# Designing an antibody Fv against ribosomal protein bL21

The binder covers a patch of strands, loops and a short helical stretch on large ribosomal subunit protein bL21 from Sulfurovum sp. This surface mixes hydrophobic and acidic side chains with a region rich in lysine and arginine.

Target sequence: MYAIIKASGQQFKVQEGDIICFDNMGLEPKSAVEFKEVLAVDNGELTVGTPFVEGAVVKGEVINEGRDKKVIIYKKRRRKDSKLKRGFRRDFTRVRITKIA

Starting antibody: VH: QITLKESGPTLVKPTQTLTLTCTVSGFSVSTSYIHWIRQPPGKALEWLGVISGDSIVQYNAAFMSRLTITKDNSKNQVVLTMNNMDPVDTATYYCARIDRYRMSETYWGQGTLVTVSS VL: DIQMTQSPSSLSASVGDRVTITCKASQDIDDWLAWYQQKPGKAPKLLIYDADTLQTGVPDRFSGSGYGTDFTFTISSLQPEDIATYFCQQYLRNPLTFGQGTKLEIK

In silico complex, binder last:
């Protein structure tokens, strides 16, 4: 049994137990999250959404969040500019898929 | 002009289900984070949950067994459903556009007071 | 969850006074901190975000400072129209959490 979901502009083919990464949302570890843009579900018979399968939900549990570090030495900063770092850094959320409904 | 407006019943009996609709204008729910936040009379604001533009949803763990947040991109609406209402759920309910990376684009609805009483 | 503890819970001051309100986070939140003004019966109004950045259209008598766990909100010269409740909000992690508020009154 698997589903195809849309998250952060990407498509993920997921089964229960899979780990996916998507854009950071400020989620705390062990917290629950739901993916409601489900493009398809295959539970022995493929159901394809137009564009989403009505009533389908994929559930997950947050593992952690992180962000890529960016070297800023080249910018010749006179003082800290944490807003620019925040706006240009790629942040991510890791989630374990717990249920496909 | 960016606006959010909460609509729905203002009086609900205990055990009933509350359904509130947030109708937005001036931006799309398909590219925005919409939060539901409530304020009991005289108390601090309390976060209920959020839905992303790609319909990724998180609920406050204290309420998650009773909450559903959905959206309709074509109507530019976000819907909060809260089951089994109790008098302690009496509050002003807000929807808000809040993006942690673009806080300057924060907008709140006017709020709607929901009273839960027999 | 990140708890926000705000002090004082109420404050009475005269027009022209300097007013200071503090907010403490239970965990390091860097500068992911906003200050709001809320008048009775109205939605919160964002005054300051990223700890020290003034929102467009907000008078410059309002300011904020802090980093990590300890944050300060200041009104440099209190005006009659500043009667309101003020509160902080962290947005580093969901659930978004809010200070309990400081009710500001004019003597």
């Amino acid at each position: 049994m698997y589903a195809i979901i849309k998250a952060s502009g990407q498509q993920f083919k997921v089964q229960e137990g899979d780990i996916i990464c998507f854009d950071n949302m400020g989620l705390e570890p062990k917290s629950a999250v739901e993916f409601k843009e489900v493009l398809a579900v295959d539970n022995g018979e493929l159901t394809v959404g137009t564009p989403f399968v009505e009533g389908a939900v994929v559930k997950g549990e947050v593992i952690n969040e992180g962000r890529d570090k960016k070297v800023i030495i080249y910018k010749k900063r006179r003082r800290k500019d944490s807003k620019l770092k925040r706006g240009f850094r790629r942040d991510f959320t890791r989630v374990r898929i717990t249920k496909i409904a | 002009q960016i606006t959010l407006k909460e609509s729905g019943p203002t009086l609900v009996k205990p055990t009933q289900t509350l359904t509130l609709t947030c109708t937005v204008s001036g931006f799309s729910v398909s590219t925005s984070y919409i939060h539901w936040i409530r304020q009991p009379p005289g108390k601090a604001l309390e976060w209920l949950g959020v839905i992303s533009g790609d319909s990724i949803v998180q609920y406050n763990a204290a309420f998650m067994s009773r909450l559903t947040i959905t959206k309709d991109n074509s109507k530019n609406q976000v819907v909060l459903t809260m089951n089994n209402m109790d008098p302690v759920d009496t509050a002003t309910y807000y929807c808000a556009r809040i993006d942690r990376y673009r806080m300057s684009e924060t907008y709140w609805g006017q709020g709607t007071l929901v009273t839960v009483s027999s | 969850d990140i708890q926000m503890t705000q002090s004082p819970s109420s404050l009475s001051a005269s027009v022209g006074d300097r007013v200071t309100i503090t907010c403490k986070a239970s965990q390091d939140i860097d500068d992911w901190l906003a200050w709001y003004q809320q008048k009775p019966g109205k939605a919160p109004k964002l005054l300051i975000y990223d700890a020290d950045t003034l929102q467009t259209g907000v008078p410059d008598r309002f300011s904020g400072s802090g980093y990590g766990t300890d944050f300060t909100f200041t009104i440099s010269s209190l005006q009659p129209e500043d009667i309101a409740t003020y509160f902080c909000q962290q947005y580093l992690r969901n659930p978004l959490t809010f200070g309990q508020g400081t009710k500001l009154e004019i003597k």

Numbering runs sequentially along each chain. Antibody residues carry VH or VL, and residues without a prefix belong to the target. All structures and binding changes here are computed, and none has been checked by experiment.

## Candidate 1

Problem: VL W32 rests against R86, and VL L92 grazes G26 and R67. If we make VL W32F and VL L92F, do we lose affinity?

Solution: No, predicted affinity is kept. VL F32 shifts to R89 while VL F92 stays peripheral, suggesting an even trade between arginines. The starting antibody remains the working design.

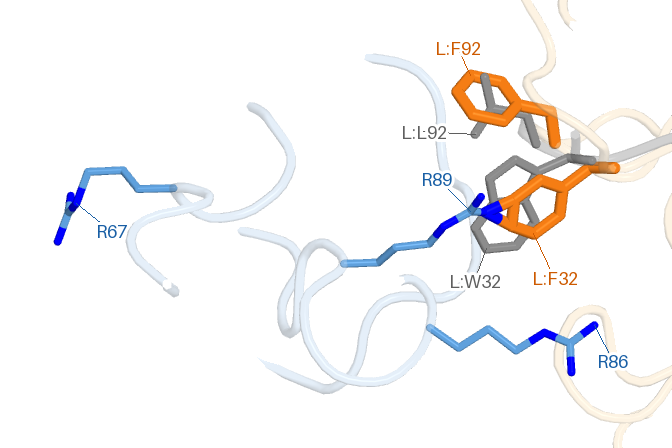
VL W32F and VL L92F near R67, R86 and R89, with old side chains gray, new ones orange and target residues blue. Only one of the repeated predictions is pictured each time, with dashes for its possible hydrogen bonds; the discussion ignores those that don't recur across predictions.

## Candidate 2

Problem: VH I56, in CDR-H2, nestles among A7, F22, M25 and F35. Can I order VH I56M without worrying about losing binding?

Solution: No, predicted binding drops sharply, and no reliable complex emerges. This hydrophobic patch may need isoleucine's particular shape.

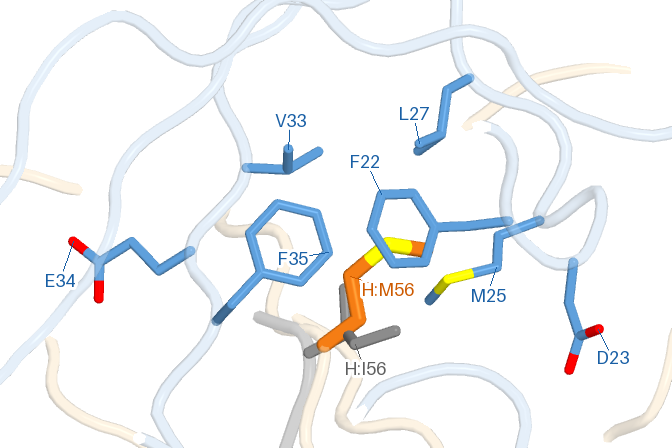
VH I56M beside F22, M25 and F35.

## Candidate 3

Problem: VH D54 contacts K6 and A7 and hydrogen-bonds to the S8 and G9 backbone, near E37. VH R100 skims N24 through G26 and R86. Is the binder worse after VH D54S and VH R100F?

Solution: Yes, it is predicted to bind far worse. Its placement is too uncertain to show which mutation is responsible.

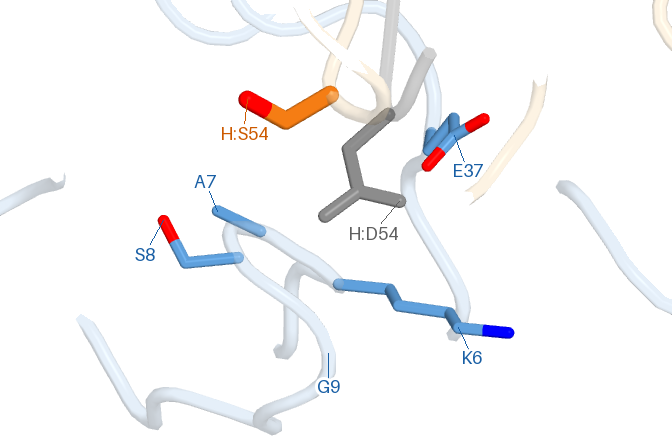
VH D54S near K6, A7, S8, G9 and E37.

## Candidate 4

Problem: VL W32 contacts R86, VL Y91 brushes it, and VL R93 pairs with E65. How does a variant with VL W32E, VL Y91Q and VL R93L stack up against the working design?

Solution: Roughly level in predicted binding, and it is not kept. VL E32 forms salt bridges with K83 and R86, and VL L93 meets G26 and E28. Lost bridges, from VL R93 to E65 and VL D50 to R86, may cancel these gains.

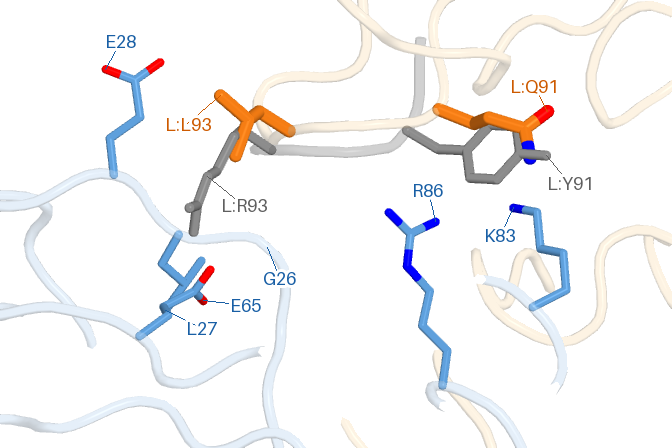
VL R93L and VL Y91Q with G26, E28, E65, K83 and R86.

## Candidate 5

Problem: VL N94, in CDR-L3, hydrogen-bonds to the backbone of M25 and G26. If we make VL N94L, do we lose affinity?

Solution: No, predicted affinity rises greatly, and this becomes the working design. Leucine keeps the backbone bond to G26 and lies against that residue. Elsewhere, VH Q58 bonds to the A32 backbone, and VH D99 and VH Y101 reach R90. A modest nonpolar side chain may seat the whole antibody better.

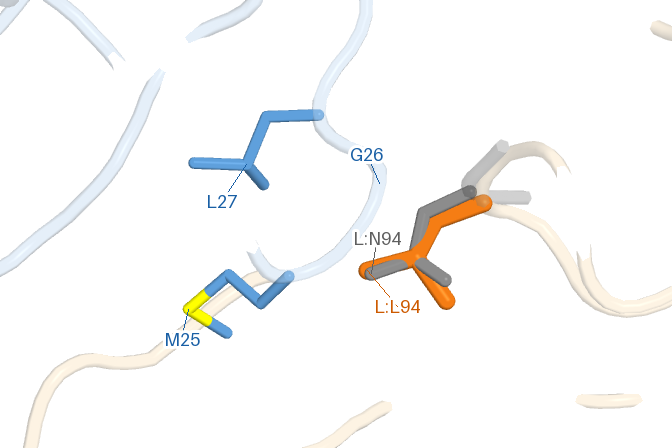
VL N94L beside M25, G26 and L27.

## Candidate 6

Problem: VH V57 contacts E34 and K36, VH R100 touches N24 through G26, and VL R93 pairs with E28 and E65. Can I order VH V57Y, VH R100Y and VL R93S without risking binding?

Solution: No, binding is expected to fall steeply. Without a dependable pose, contacts cannot explain the loss.

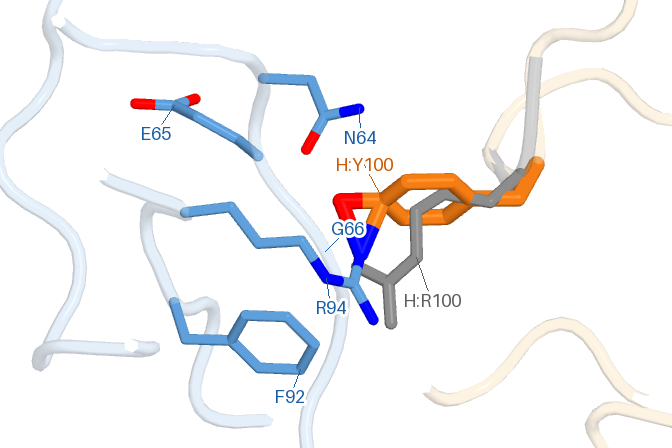
VH R100Y near N64, E65 and F92, with the old binder laid onto the new pose.

## Candidate 7

Problem: VL L92 grazes G26, while VL L94 lies against it. Is the binder worse after VL L92F and VL L94Q?

Solution: Yes, modelled binding is far weaker, with no convincing complex. Losing the leucine at VL 94 is a plausible cause, though it is not isolated here.

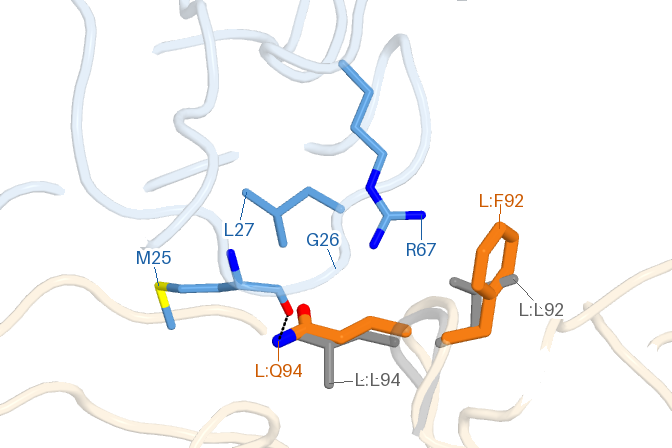
VL L94Q and VL L92F near M25, G26, L27 and R67.

## Candidate 8

Problem: VH Y101, in CDR-H3, contacts N24, R86 and R90 and hydrogen-bonds to D91. VL D50 touches K83 and pairs with R86. How does VH Y101R with VL D50Y compare?

Solution: It falls behind the working design in predicted binding. VH R101 bonds to the G87 and R90 backbone, and VL Y50 meets K80 and K83 but cannot form a salt bridge. A more positive binder probably suits this basic region poorly.

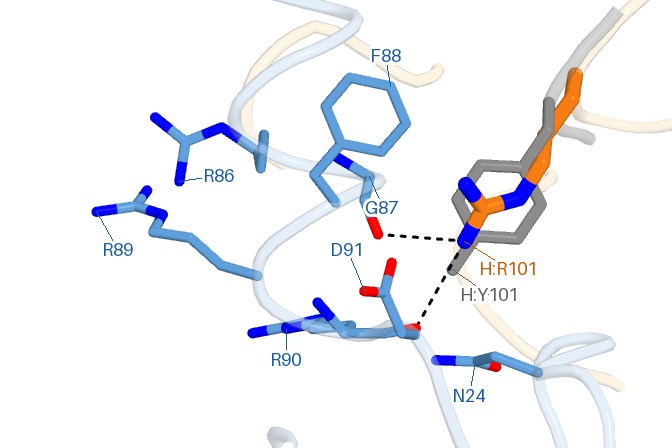
VH Y101R among N24, R86, G87, R90 and D91.

## Candidate 9

Problem: VH Y101 spans N24, R86, R90 and D91. If we make VH Y101T alone, do we lose affinity?

Solution: Yes, computed affinity falls. Threonine contacts only R89, and VH S55 loses its backbone bond to K36. Removing the ring's reach may let this design shift on the target.

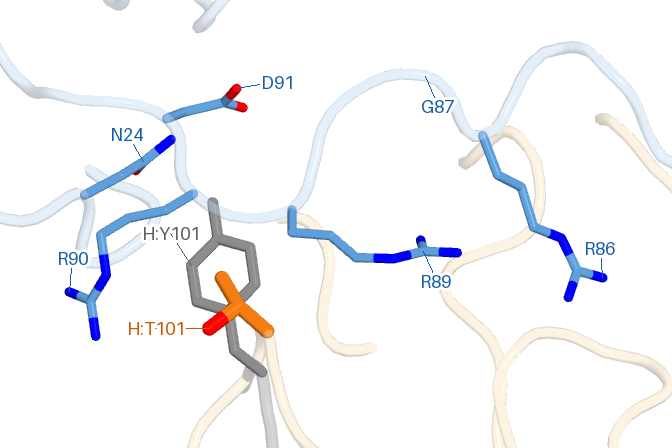
VH Y101T with N24, R86, R89, R90 and D91.

## Candidate 10

Problem: VH Q58 contacts L27, S31 and A32, VH D99 pairs with R90, and VL L94 sits on G26. Can I order VH Q58N, VH D99S and VL L94N without losing binding?

Solution: Yes, binding is predicted to hold steady, and the working design stays. The S31 bond and R90 bridge go, while VL N94 keeps the G26 bond and touches L27. The contacts do not explain why giving up leucine is tolerated here.

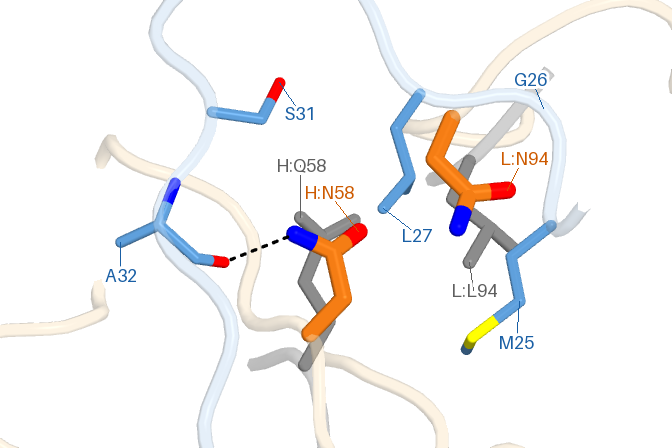
VL L94N and VH Q58N near G26, L27, S31 and A32.

## Candidate 11

Problem: VL L94 rests on G26 and bonds to its backbone. Is the binder worse after VL L94F?

Solution: Yes, predicted binding is much worse, and the antibody cannot be placed reliably. Hydrophobicity alone seems insufficient, perhaps because a ring is too bulky so near the target backbone.

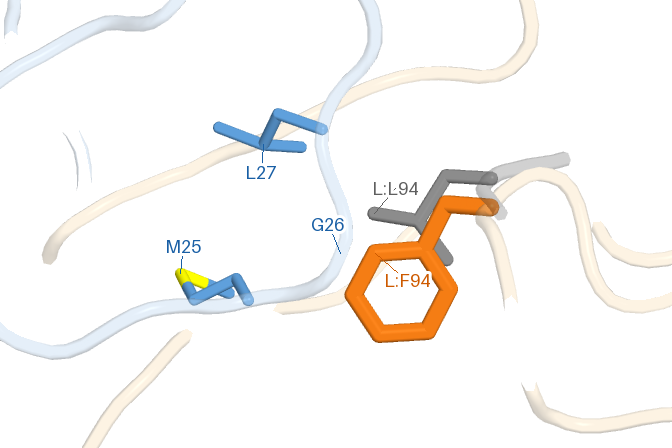
VL L94F beside M25, G26 and L27.

## Candidate 12

Problem: VH Q58 touches L27 and hydrogen-bonds to S31 and A32, while VL W32 leans on R86. How does VH Q58N with VL W32F stack up?

Solution: It comes out ahead in predicted binding, and both mutations join the working design. VH N58 retains L27 and A32, VL F32 retains R86, and VL L94 shifts its packing to M25. Smaller side chains may fit more easily, but neither earns separate credit.

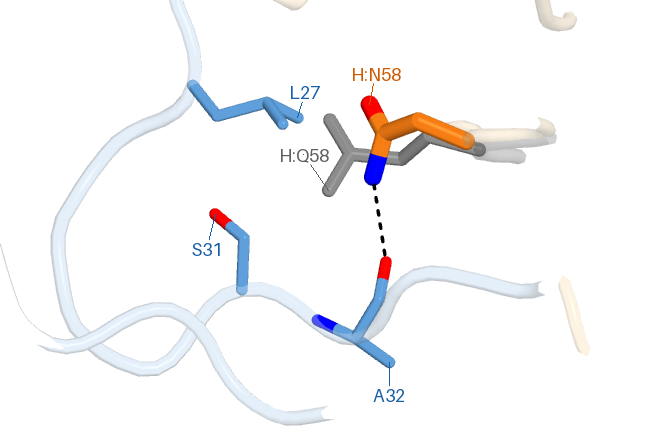
VH Q58N beside L27, S31 and A32.

## Candidate 13

Problem: VH I56 occupies the hydrophobic patch, VH R100 touches M25, and VL R93 engages L27, E28 and E65. If we make VH I56V, VH R100N and VL R93S, do we lose affinity?

Solution: Yes, predicted affinity plunges, leaving no trustworthy pose. Shortening all three side chains may leave the interface underfilled.

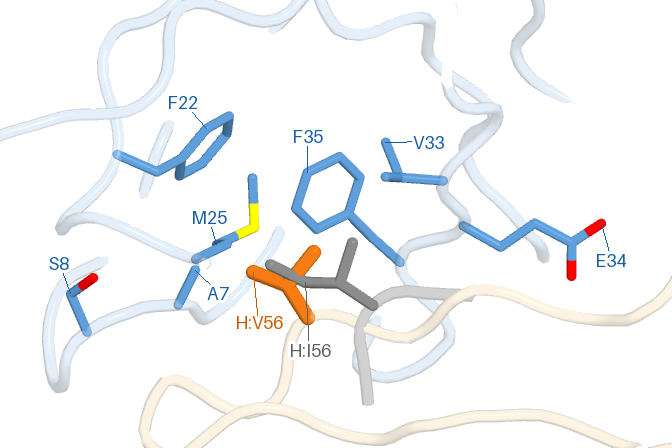
VH I56V among A7, F22, M25 and F35.

## Candidate 14

Problem: VH V57 bonds backbone to backbone with E34 and touches K36, and VL L92 skims G26. Can I safely order VH V57I with VL L92F?

Solution: No, binding is expected to drop. Local contacts change little, but VH I69 loses its bond to K36 and VH R100 approaches the similarly charged R67. Either shift could contribute.

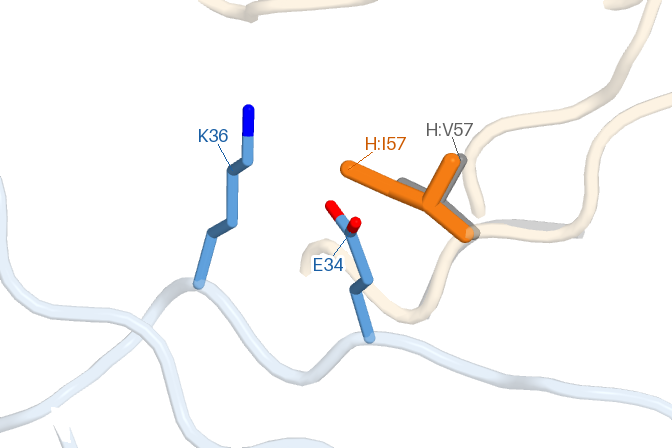
VH V57I next to E34 and K36.

## Candidate 15

Problem: VH I34 makes no lasting target contact, VH Y101 touches R86, and VL R93 pairs with E28 and E65. Is the binder worse after VH I34M, VH Y101D and VL R93Y?

Solution: No, modelled binding is about the same, and none is carried forward. VH D101 pairs with R89 and VL Y93 covers G26 and E28, possibly offsetting the arginine's lost salt bridges.

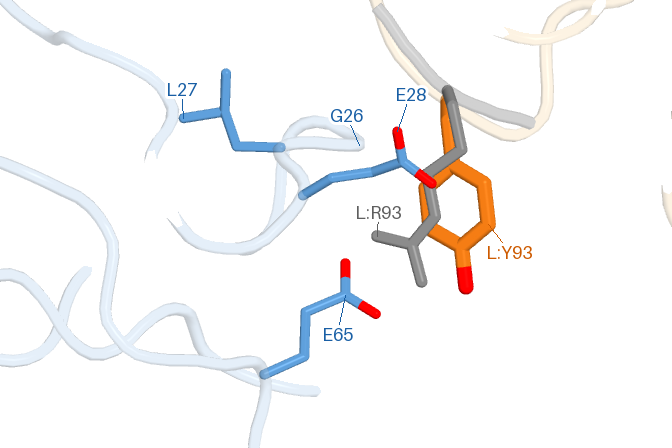
VL R93Y near G26, L27, E28 and E65.

## Candidate 16

Problem: VL R93 engages L27, E28 and E65, and VL L94 contacts M25 and G26. How does VL R93L with VL L94Q compare with the working design?

Solution: It trails in predicted binding. VL L93 lies on G26 and E28, and VL Q94 adds a bond to the M25 backbone. These may not repay the lost salt bridges and leucine packing on M25.

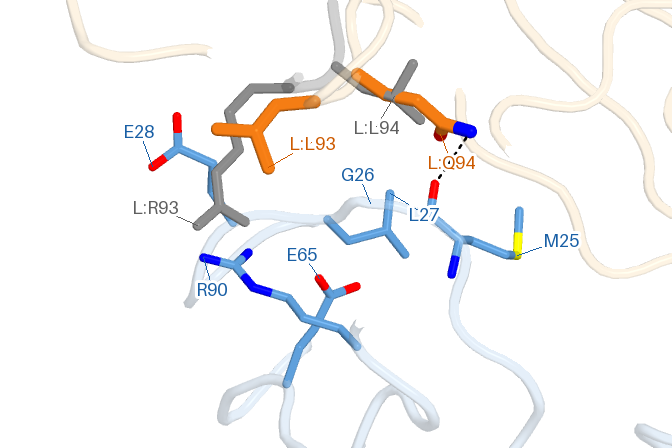
VL R93L and VL L94Q with M25, G26, E28 and E65.

## Candidate 17

Problem: VL L92 brushes G26, VL R93 pairs with E28 and E65, and VL P95 has no stable target partner. If we make VL L92F, VL R93Y and VL P95S, do we lose affinity?

Solution: No, predicted affinity improves, and all three enter the working design. VL F92 contacts R90, VL Y93 stretches along G26 through P29, and VL S95 hydrogen-bonds to E28. Removing proline may let CDR-L3 settle both rings, although no variant tests that alone.

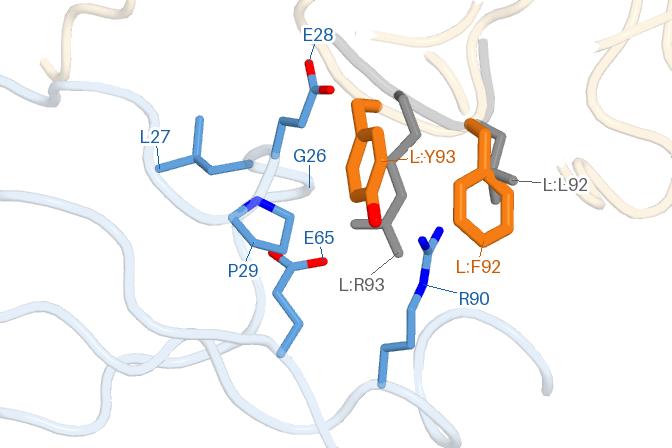
VL R93Y and VL L92F beside G26, E28, P29 and R90.

## Candidate 18

Problem: VH S55 contacts K36 and E37, VH Y101 touches K83 and G87, and VL F32 rests on K83 and R86. Can I order VH S55W, VH Y101D and VL F32N without worrying about binding?

Solution: No, predicted binding declines. VH W55 keeps the K36 backbone bond, VH D101 retains only G87, and VL N32 bonds to R89. Lost aromatic packing around K83 may be responsible.

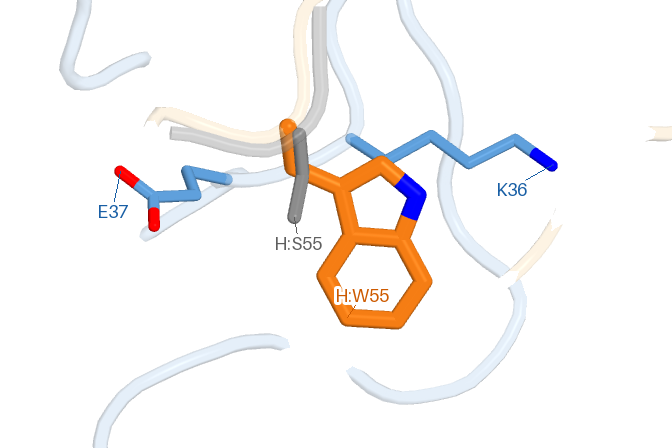
VH S55W next to K36 and E37.

## The best design

Candidate 17 is the best design, with predicted binding far better than the start. It carries VH Q58N, VL W32F, VL L92F, VL R93Y, VL N94L and VL P95S.

Final sequence: VH: QITLKESGPTLVKPTQTLTLTCTVSGFSVSTSYIHWIRQPPGKALEWLGVISGDSIVNYNAAFMSRLTITKDNSKNQVVLTMNNMDPVDTATYYCARIDRYRMSETYWGQGTLVTVSS VL: DIQMTQSPSSLSASVGDRVTITCKASQDIDDFLAWYQQKPGKAPKLLIYDADTLQTGVPDRFSGSGYGTDFTFTISSLQPEDIATYFCQQYFYLSLTFGQGTKLEIK

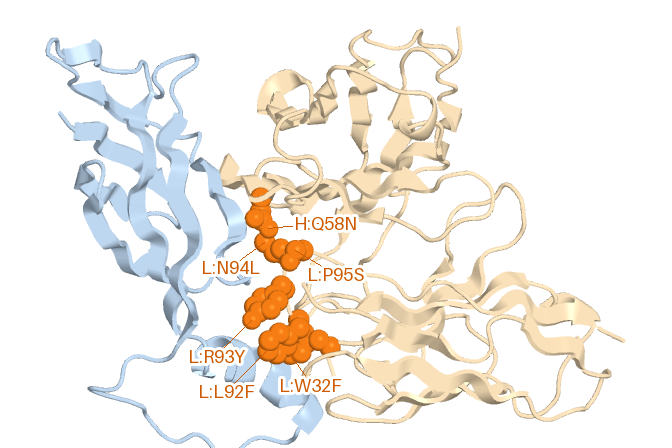
The whole final complex, with the target pale blue, the binder pale orange and side chains that differ from the start as orange spheres.

## What this target wants

The predictions favor a CDR-H2 that pairs its backbone with E34 and K36, sets isoleucine at VH 56 against M25 and F35, and offers an amide at VH 58 to S31 and A32.

In CDR-L3, they favor leucine at VL 94 beside G26, the only mutation predicted to help when made alone. Aromatic rings at VL 92 and VL 93 are favored together with serine at VL 95. Around K83 and R86, the preferred design combines aspartates at VL 30, VL 31 and VL 50 with rings at VL 32 and VH 101, complementing both the charged tips and the nonpolar stems of those target side chains.

The predictions argue most directly against methionine at VH 56, phenylalanine at VL 94 and threonine at VH 101. Replacing VH V57 or VH R100, or placing glutamine at VL 94, also fares poorly, though only combined mutations support those warnings.